Researcher: What surface does the binder cover?

Modeller: A mostly helical patch, with an adjoining loop, on a TerB family tellurite resistance protein from Bacteroidales. All structures and binding effects here are computed, not measured.

Researcher: The target is: MNVIFNKQEKYAIVSVLIKIMEADGIIDPHEVEFLDRVLVDLNISEQEMEIIQEYDFGQDTAIIRQLSVEKLKIAKQLFTNMAESDGYSDPRELEIINTLGAL

The starting nanobody, numbered sequentially along its chain, is: QVQLVESGGGLVQPGGSLRLSCAASGFIRFYVYRGWYRQAPGKQRELVARFDSRGITDYADSVKGRFTISGDNAKNTVYLQMNSLKPEDTAVYYCNALNYELLRGIELADYWGQGTQVTVSS

Modelled complex:
Amino acid sequence: MNVIFNKQEKYAIVSVLIKIMEADGIIDPHEVEFLDRVLVDLNISEQEMEIIQEYDFGQDTAIIRQLSVEKLKIAKQLFTNMAESDGYSDPRELEIINTLGAL
Amino acid sequence: QVQLVESGGGLVQPGGSLRLSCAASGFIRFYVYRGWYRQAPGKQRELVARFDSRGITDYADSVKGRFTISGDNAKNTVYLQMNSLKPEDTAVYYCNALNYELLRGIELADYWGQGTQVTVSS
């Protein structure tokens, strides 16, 4: 990544990724693998994941709407990549992404 | 990482009720199953009830209509409501989670609690 996200931005991005993964109620191994790579790239620990799992969508959206244009583009690409990681897009996953895309 | 802690076991008369609780710590959002198993003396451990991440439940035939599994995601806790208890329900009840391991690739692990004794005595 060519930009540096701050702590709150990283947490919100990962929180949205988790919500996309859970949207259809099935945790797919391709999504887990993609999330693991994002966690490594963002330097997020297992302990931090315990905090992130408690974020609600309102907190996520508030933070993501304040991202710079460049940061937002990267975040949206991560969300799209997660939704497409298993080759299927559930309407609930798309609804999350569309909500955040209405900037 | 994930730790499961059961509570709510004890001694109860036939026809009575108990509610078992299983609190989880660690990152538990990526479970495939959460559930309860039991093992009576001299028997193999058997499934009692489980649900998957979509909320689809599966019950042993011997407990259908009497036991109800539920979860509270806000508290990371799974419950087993046990009604109309019978002497044959006497066993050690184990909480279980089948979970993906974070930062370990596509690895699944079974997590077990230490067990809680349920005794239904006449």
């Amino acid at each position: 990544m060519n930009v540096i996200f701050n702590k709150q931005e990283k947490y919100a991005i990962v929180s949205v990724l988790i919500k996309i993964m859970e949207a259809d109620g099935i945790i797919d191994p391709h999504e887990v693998e993609f999330l693991d790579r994002v966690l490594v790239d963002l330097n997020i620990s297992e302990q931090e994941m315990e905090i992130i799992q408690e974020y609600d969508f309102g907190q996520d959206t508030a933070i993501i709407r304040q991202l710079s244009v460049e940061k937002l583009k990267i975040a949206k690409q991560l969300f799209t990549n997660m939704a497409e990681s298993d080759g299927y897009s559930d309407p609930r996953e798309l609804e999350i992404i569309n909500t955040l895309g209405a900037l | 990482q994930v730790q499961l802690v059961e509570s709510g076991g004890g001694l109860v008369q036939p026809g009575g009720s108990l509610r078992l609780s299983c609190a989880a710590s660690g990152f538990i959002r990526f479970y495939v199953y959460r559930g309860w198993y039991r093992q009576a003396p001299g028997k193999q451990r058997e499934l009692v009830a489980r649900f998957d991440s979509r909320g689809i439940t599966d019950y042993a035939d011997s407990v259908k209509g009497r036991f109800t599994i539920s979860g509270d995601n806000a508290k990371n806790t799974v419950y087993l409501q046990m009604n109309s208890l019978k002497p044959e329900d006497t066993a050690v009840y184990y909480c279980n989670a089948l979970n993906y391991e974070l930062l370990r690739g596509i690895e699944l692990a079974d997590y077990w609690g230490q067990g809680t004794q349920v005794t239904v005595s006449s």

That start has no reliable pose to read contacts from. Is F30L, in CDR1, likely to harm binding?

Modeller: No, it is likely beneficial. A pose emerges with L30 against the target's M21 and L35, a hydrophobic patch that may suit leucine better than a rigid ring. This design becomes the parent, the best so far.

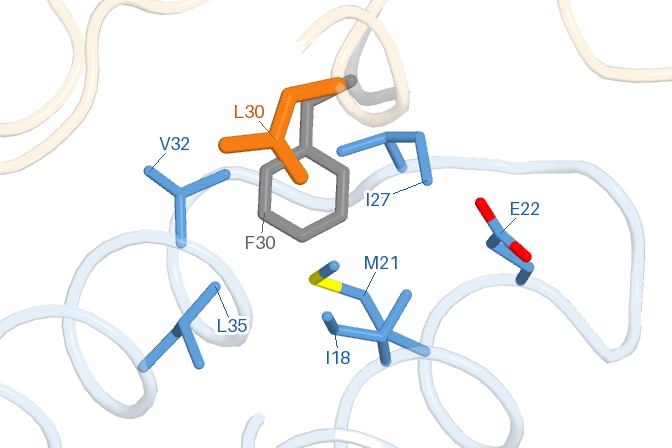
F30L near target M21 and L35, with the old side chain gray, the new one orange and target residues blue. Dashes in these pictures mark polar contacts in a single prediction; the text follows the consensus of the predictions, so the two can differ.

Researcher: Y100 in CDR3 rests on the target's I27 and V32. What affinity change is expected for Y100V?

Modeller: A large predicted decrease, and the pose becomes uncertain. Valine is probably too short to cover those side chains. The parent stays.

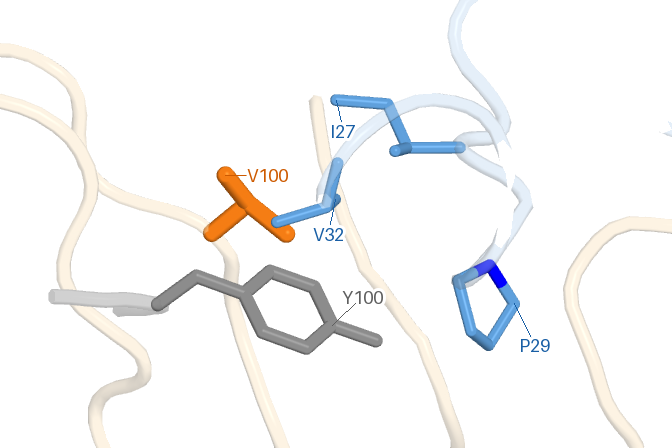
Y100V with target I27, P29 and V32.

Researcher: In CDR1, F27 lies against the target's I18, M49 and Q53, while I28 grazes that glutamine. Does F27L/I28V/Y100V leave affinity intact?

Modeller: No, predicted affinity drops sharply, with no dependable pose. Y100V does that alone, so the other swaps can't be judged, beyond failing to rescue it.

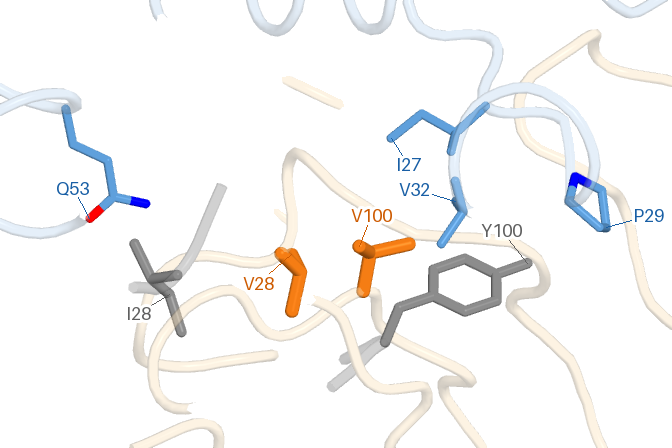
Y100V and I28V with target I27, V32 and Q53.

Researcher: R29 in CDR1 contacts the target's I18, E22 and Q53, forming a salt bridge with E22 and a hydrogen bond to Q53's backbone. Would R29W hurt the binder's grip?

Modeller: Yes, modelled binding weakens greatly and no clear pose remains. Tryptophan cannot pair with the acid, and its bulk may fit poorly.

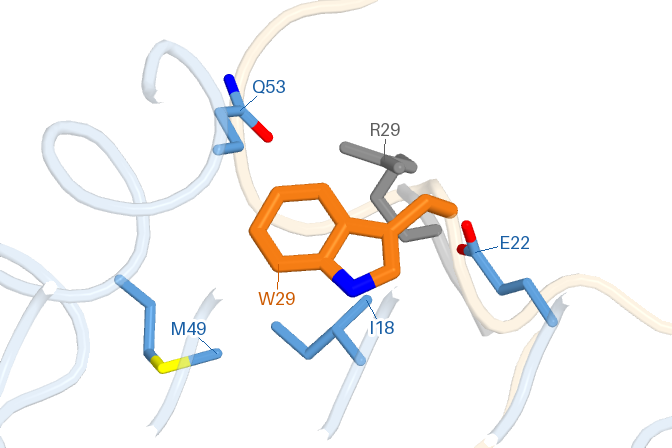
R29W with target I18, E22 and Q53.

Researcher: R104 in CDR3 forms a salt bridge with the target's E46. Is R104G likely to be harmful?

Modeller: No, likely neutral. Glycine only brushes the target's D36, so the bridge seems dispensable, perhaps because water competes for both charges. The parent keeps R104.

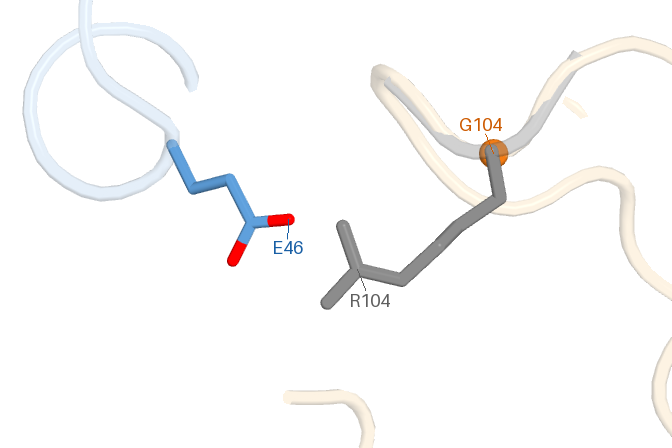
R104G with target E46.

Researcher: Besides that bridge, the binder's G26 backbone hydrogen-bonds to target Q53, and S53 in CDR2 to the backbone of target G25. What is expected for G26H/S53E/R104P?

Modeller: A large decrease in computed affinity, leaving no trustworthy pose. Replacing glycine or adding proline could strain a loop, but no single swap can be blamed.

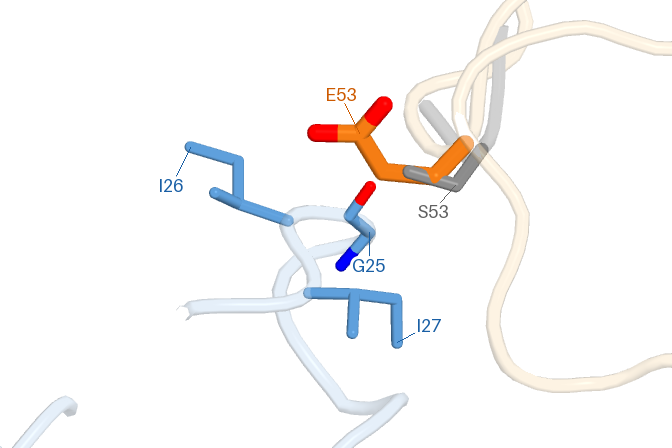
S53E, overlaid on the earlier design's pose, with target G25, I26 and I27.

Researcher: The binder's L30 sits against target M21 and L35. Does L30N preserve affinity?

Modeller: No, predicted affinity falls steeply and the pose is unresolved. Asparagine is near leucine's size, but its amide probably finds no partners on this oily patch.

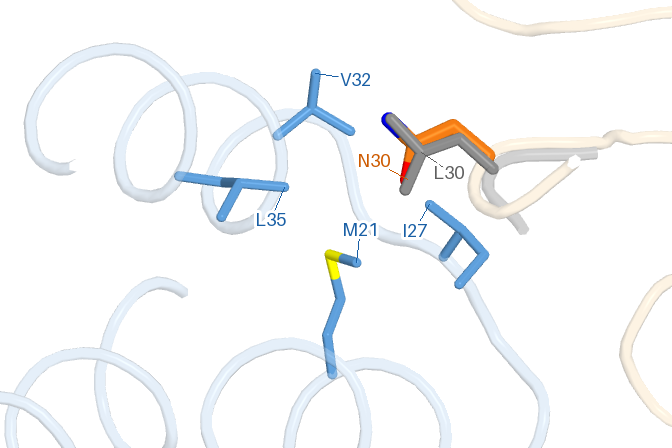
L30N, overlaid on the earlier design's pose, with target M21 and L35.

Researcher: L102 in CDR3 touches the target's E46 and M49. Would L102V loosen the grip?

Modeller: No, it should improve it in the model. V102 keeps both contacts and adds target L39, so the shorter side chain may nestle better. Binder L30 gains target I27 and binder L103 gains target S45, while binder R29 stops packing against target E22. This is the new parent.

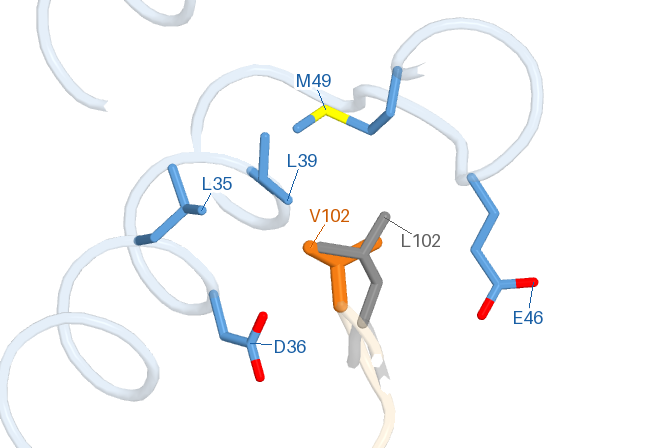
L102V with target L39, E46 and M49.

Researcher: The binder's R29 still has its salt bridge to target E22 and its contacts with I18 and Q53. Is R29Y likely to be harmful?

Modeller: Yes, likely very harmful, with no settled pose. As with tryptophan, a neutral ring apparently cannot replace arginine's charge and flexible reach.

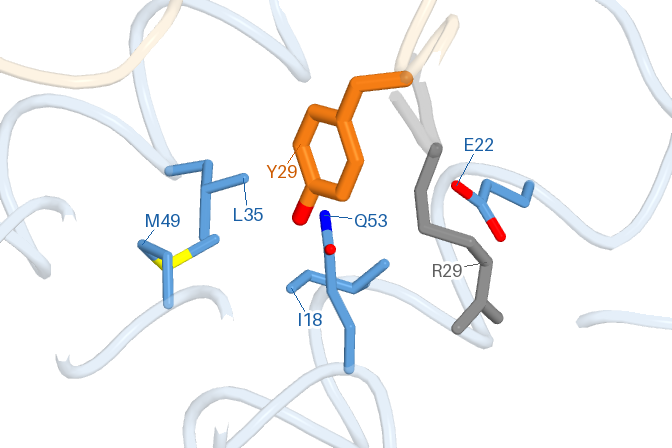
R29Y with target I18, E22 and Q53.

Researcher: I106 in CDR3 leans on the target's P29 and E33. How is affinity expected to change with I106A?

Modeller: A predicted increase. A106 touches target P29 and V32, and binder Y100 also reaches P29, suggesting that less bulk lets the loop settle. The backbone hydrogen bond from binder R54 to target G25 goes, as does binder L103's contact with target S45. The swap carries forward.

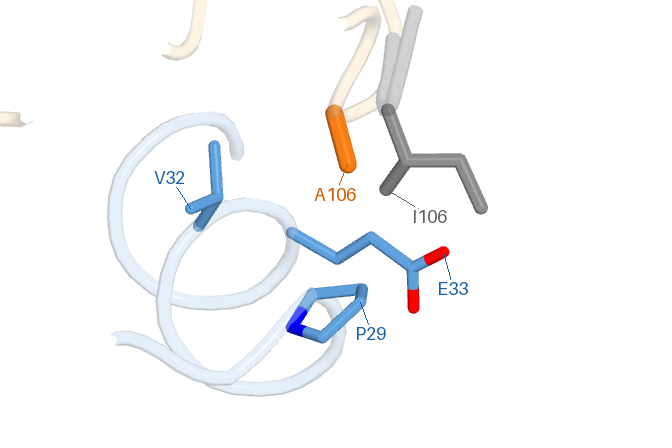
I106A with target P29, V32 and E33.

Researcher: The binder's I28 hydrogen-bonds through its backbone to target Q53, its Y31 skims target I27, and its N99 has no lasting contact. Does I28T/Y31F/N99K leave affinity intact?

Modeller: Predicted affinity actually increases. T28 adds a hydrogen bond to target Q53, and binder L30 gains a backbone one to target E22. F31 still only skims the target, and K99 finds no stable partner. Threonine's hydroxyl is a plausible cause, but isn't isolated. All three join the parent.

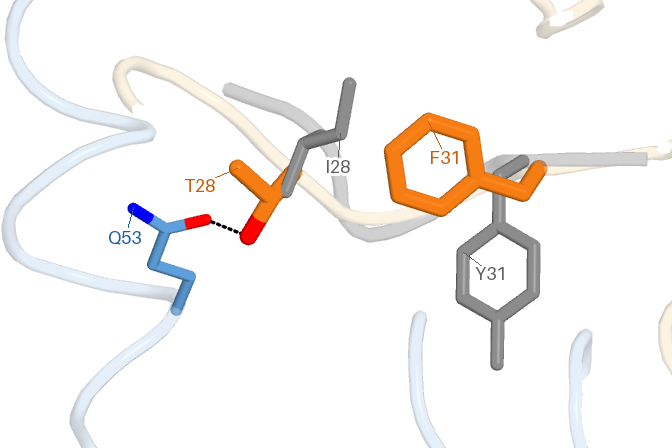
I28T and Y31F with target Q53.

Researcher: The binder's F27 covers target I18, M49 and Q53. Would F27T hurt the grip?

Modeller: Yes, it is predicted to weaken binding. T27 hydrogen-bonds to target Q53, which probably cannot repay the ring's lost packing. Binder R104 and G105 also lose backbone hydrogen bonds to target D36. F27 stays.

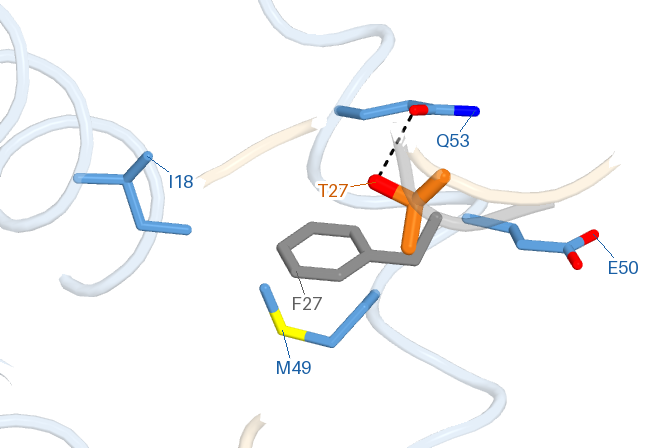
F27T with target I18, M49 and Q53.

Researcher: The binder's S53 touches target G25 and hydrogen-bonds to its backbone. Is S53E alone likely to be harmful?

Modeller: No, likely beneficial, and it enters the parent. E53 keeps the contact without the hydrogen bond. Binder L30 now packs against target E22, while binder R104 loses its backbone bond to target D36. These contacts don't readily explain the gain. The earlier triple's collapse may owe more to G26H or R104P, though that parent differed.

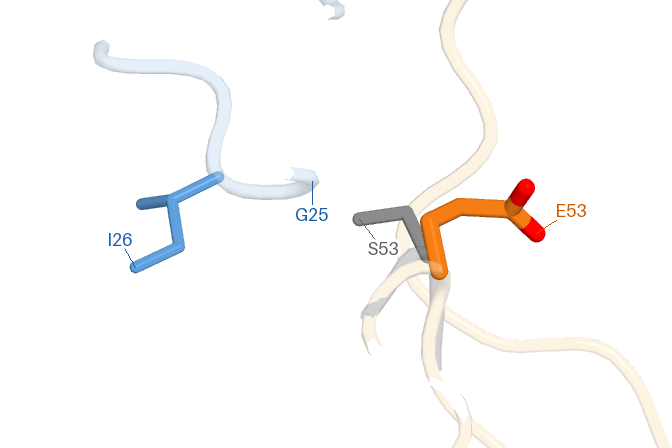
S53E with target G25 and I26.

Researcher: Binder R29 pairs with target E22, close to the like-charged K19. Binder E53 touches target G25, and binder V102 meets target L39, E46 and M49. What is expected for R29L/E53N/V102L?

Modeller: A decrease in predicted affinity. L29 still touches target I18 and Q53 but loses the salt bridge and hydrogen bond. N53 stays on target G25, and L102 trades target E46 for L35. Losing arginine and undoing L102V could both matter, but can't be separated. The parent stands.

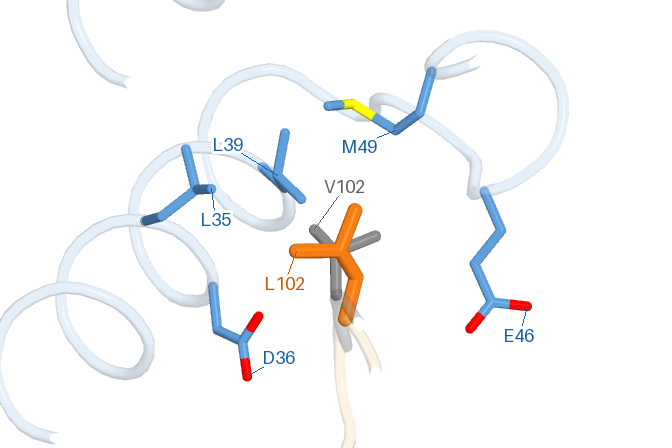
V102L with target L35, L39, E46 and M49.

Researcher: With binder V102 against target L39, E46 and M49, does V102K maintain affinity?

Modeller: No, computed affinity drops heavily. K102 leaves those partners, touching target L35 and forming a salt bridge with D36. The new charge pair seemingly cannot replace compact hydrophobic packing, so valine remains.

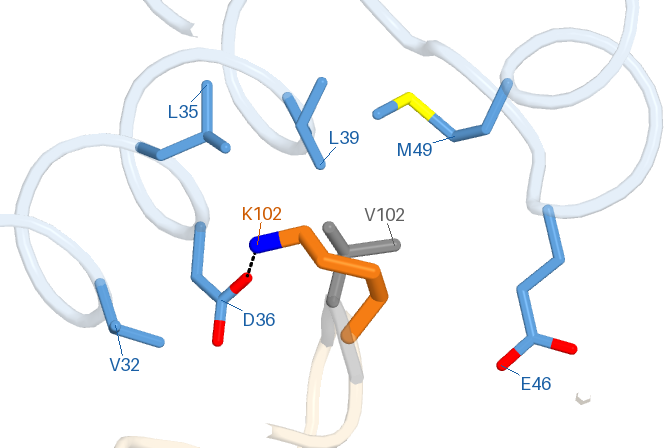
V102K with target L35, D36, L39 and M49.

Researcher: E101 in CDR3 sits close to the target's E46, both negative. Would E101Y hurt the grip?

Modeller: Yes, modelled binding weakens. The like-charge pairing goes, but Y101 makes no lasting contact. Binder Y100 and L103 gain target P29 and E46 respectively, while binder V102, L103 and A106 lose target E46, D36 and P29. The loop may shift to a poorer fit, and E101 is kept.

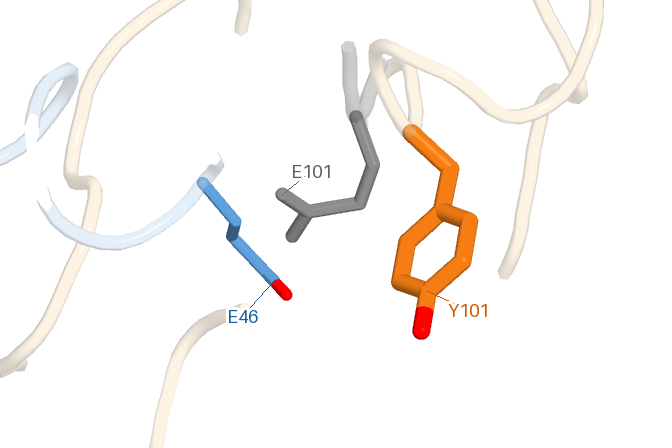
E101Y with target E46.

Researcher: Which design is best overall?

Modeller: The one carrying I28T/F30L/Y31F/S53E/N99K/L102V/I106A, predicted to bind far better than the start, with a confident interface: QVQLVESGGGLVQPGGSLRLSCAASGFTRLFVYRGWYRQAPGKQRELVARFDERGITDYADSVKGRFTISGDNAKNTVYLQMNSLKPEDTAVYYCNALKYEVLRGAELADYWGQGTQVTVSS

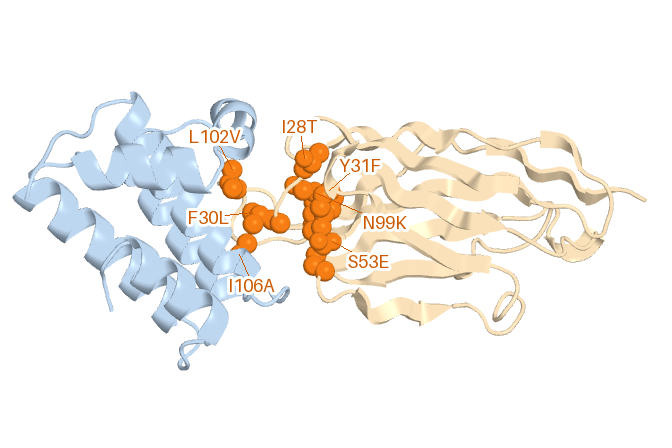
The final complex, target pale blue and binder pale orange, with side chains that differ from the start as orange spheres.

Researcher: What does this target want from a binder?

Modeller: In CDR1, the predictions favor aromatic F27 over target M49 and Q53, arginine at 29 pairing with target E22, and leucine at 30 against target M21 and I27. T28 offers a hydrogen bond to target Q53, though its own benefit is unproven. In CDR2, they prefer glutamate to serine at 53, for unclear reasons.

In CDR3, they favor the large Y100 over target I27 and V32, compact V102 among target L39, E46 and M49, and small A106 beside target P29 and V32.

They disfavor rings at binder position 29, asparagine or phenylalanine at 30, threonine at 27, valine at 100, tyrosine at 101 and lysine at 102. Charge pairs alone are a poor guide: the binder's R29 appears important, its R104 looks expendable, and a new salt bridge from position 102 comes with much weaker predicted binding.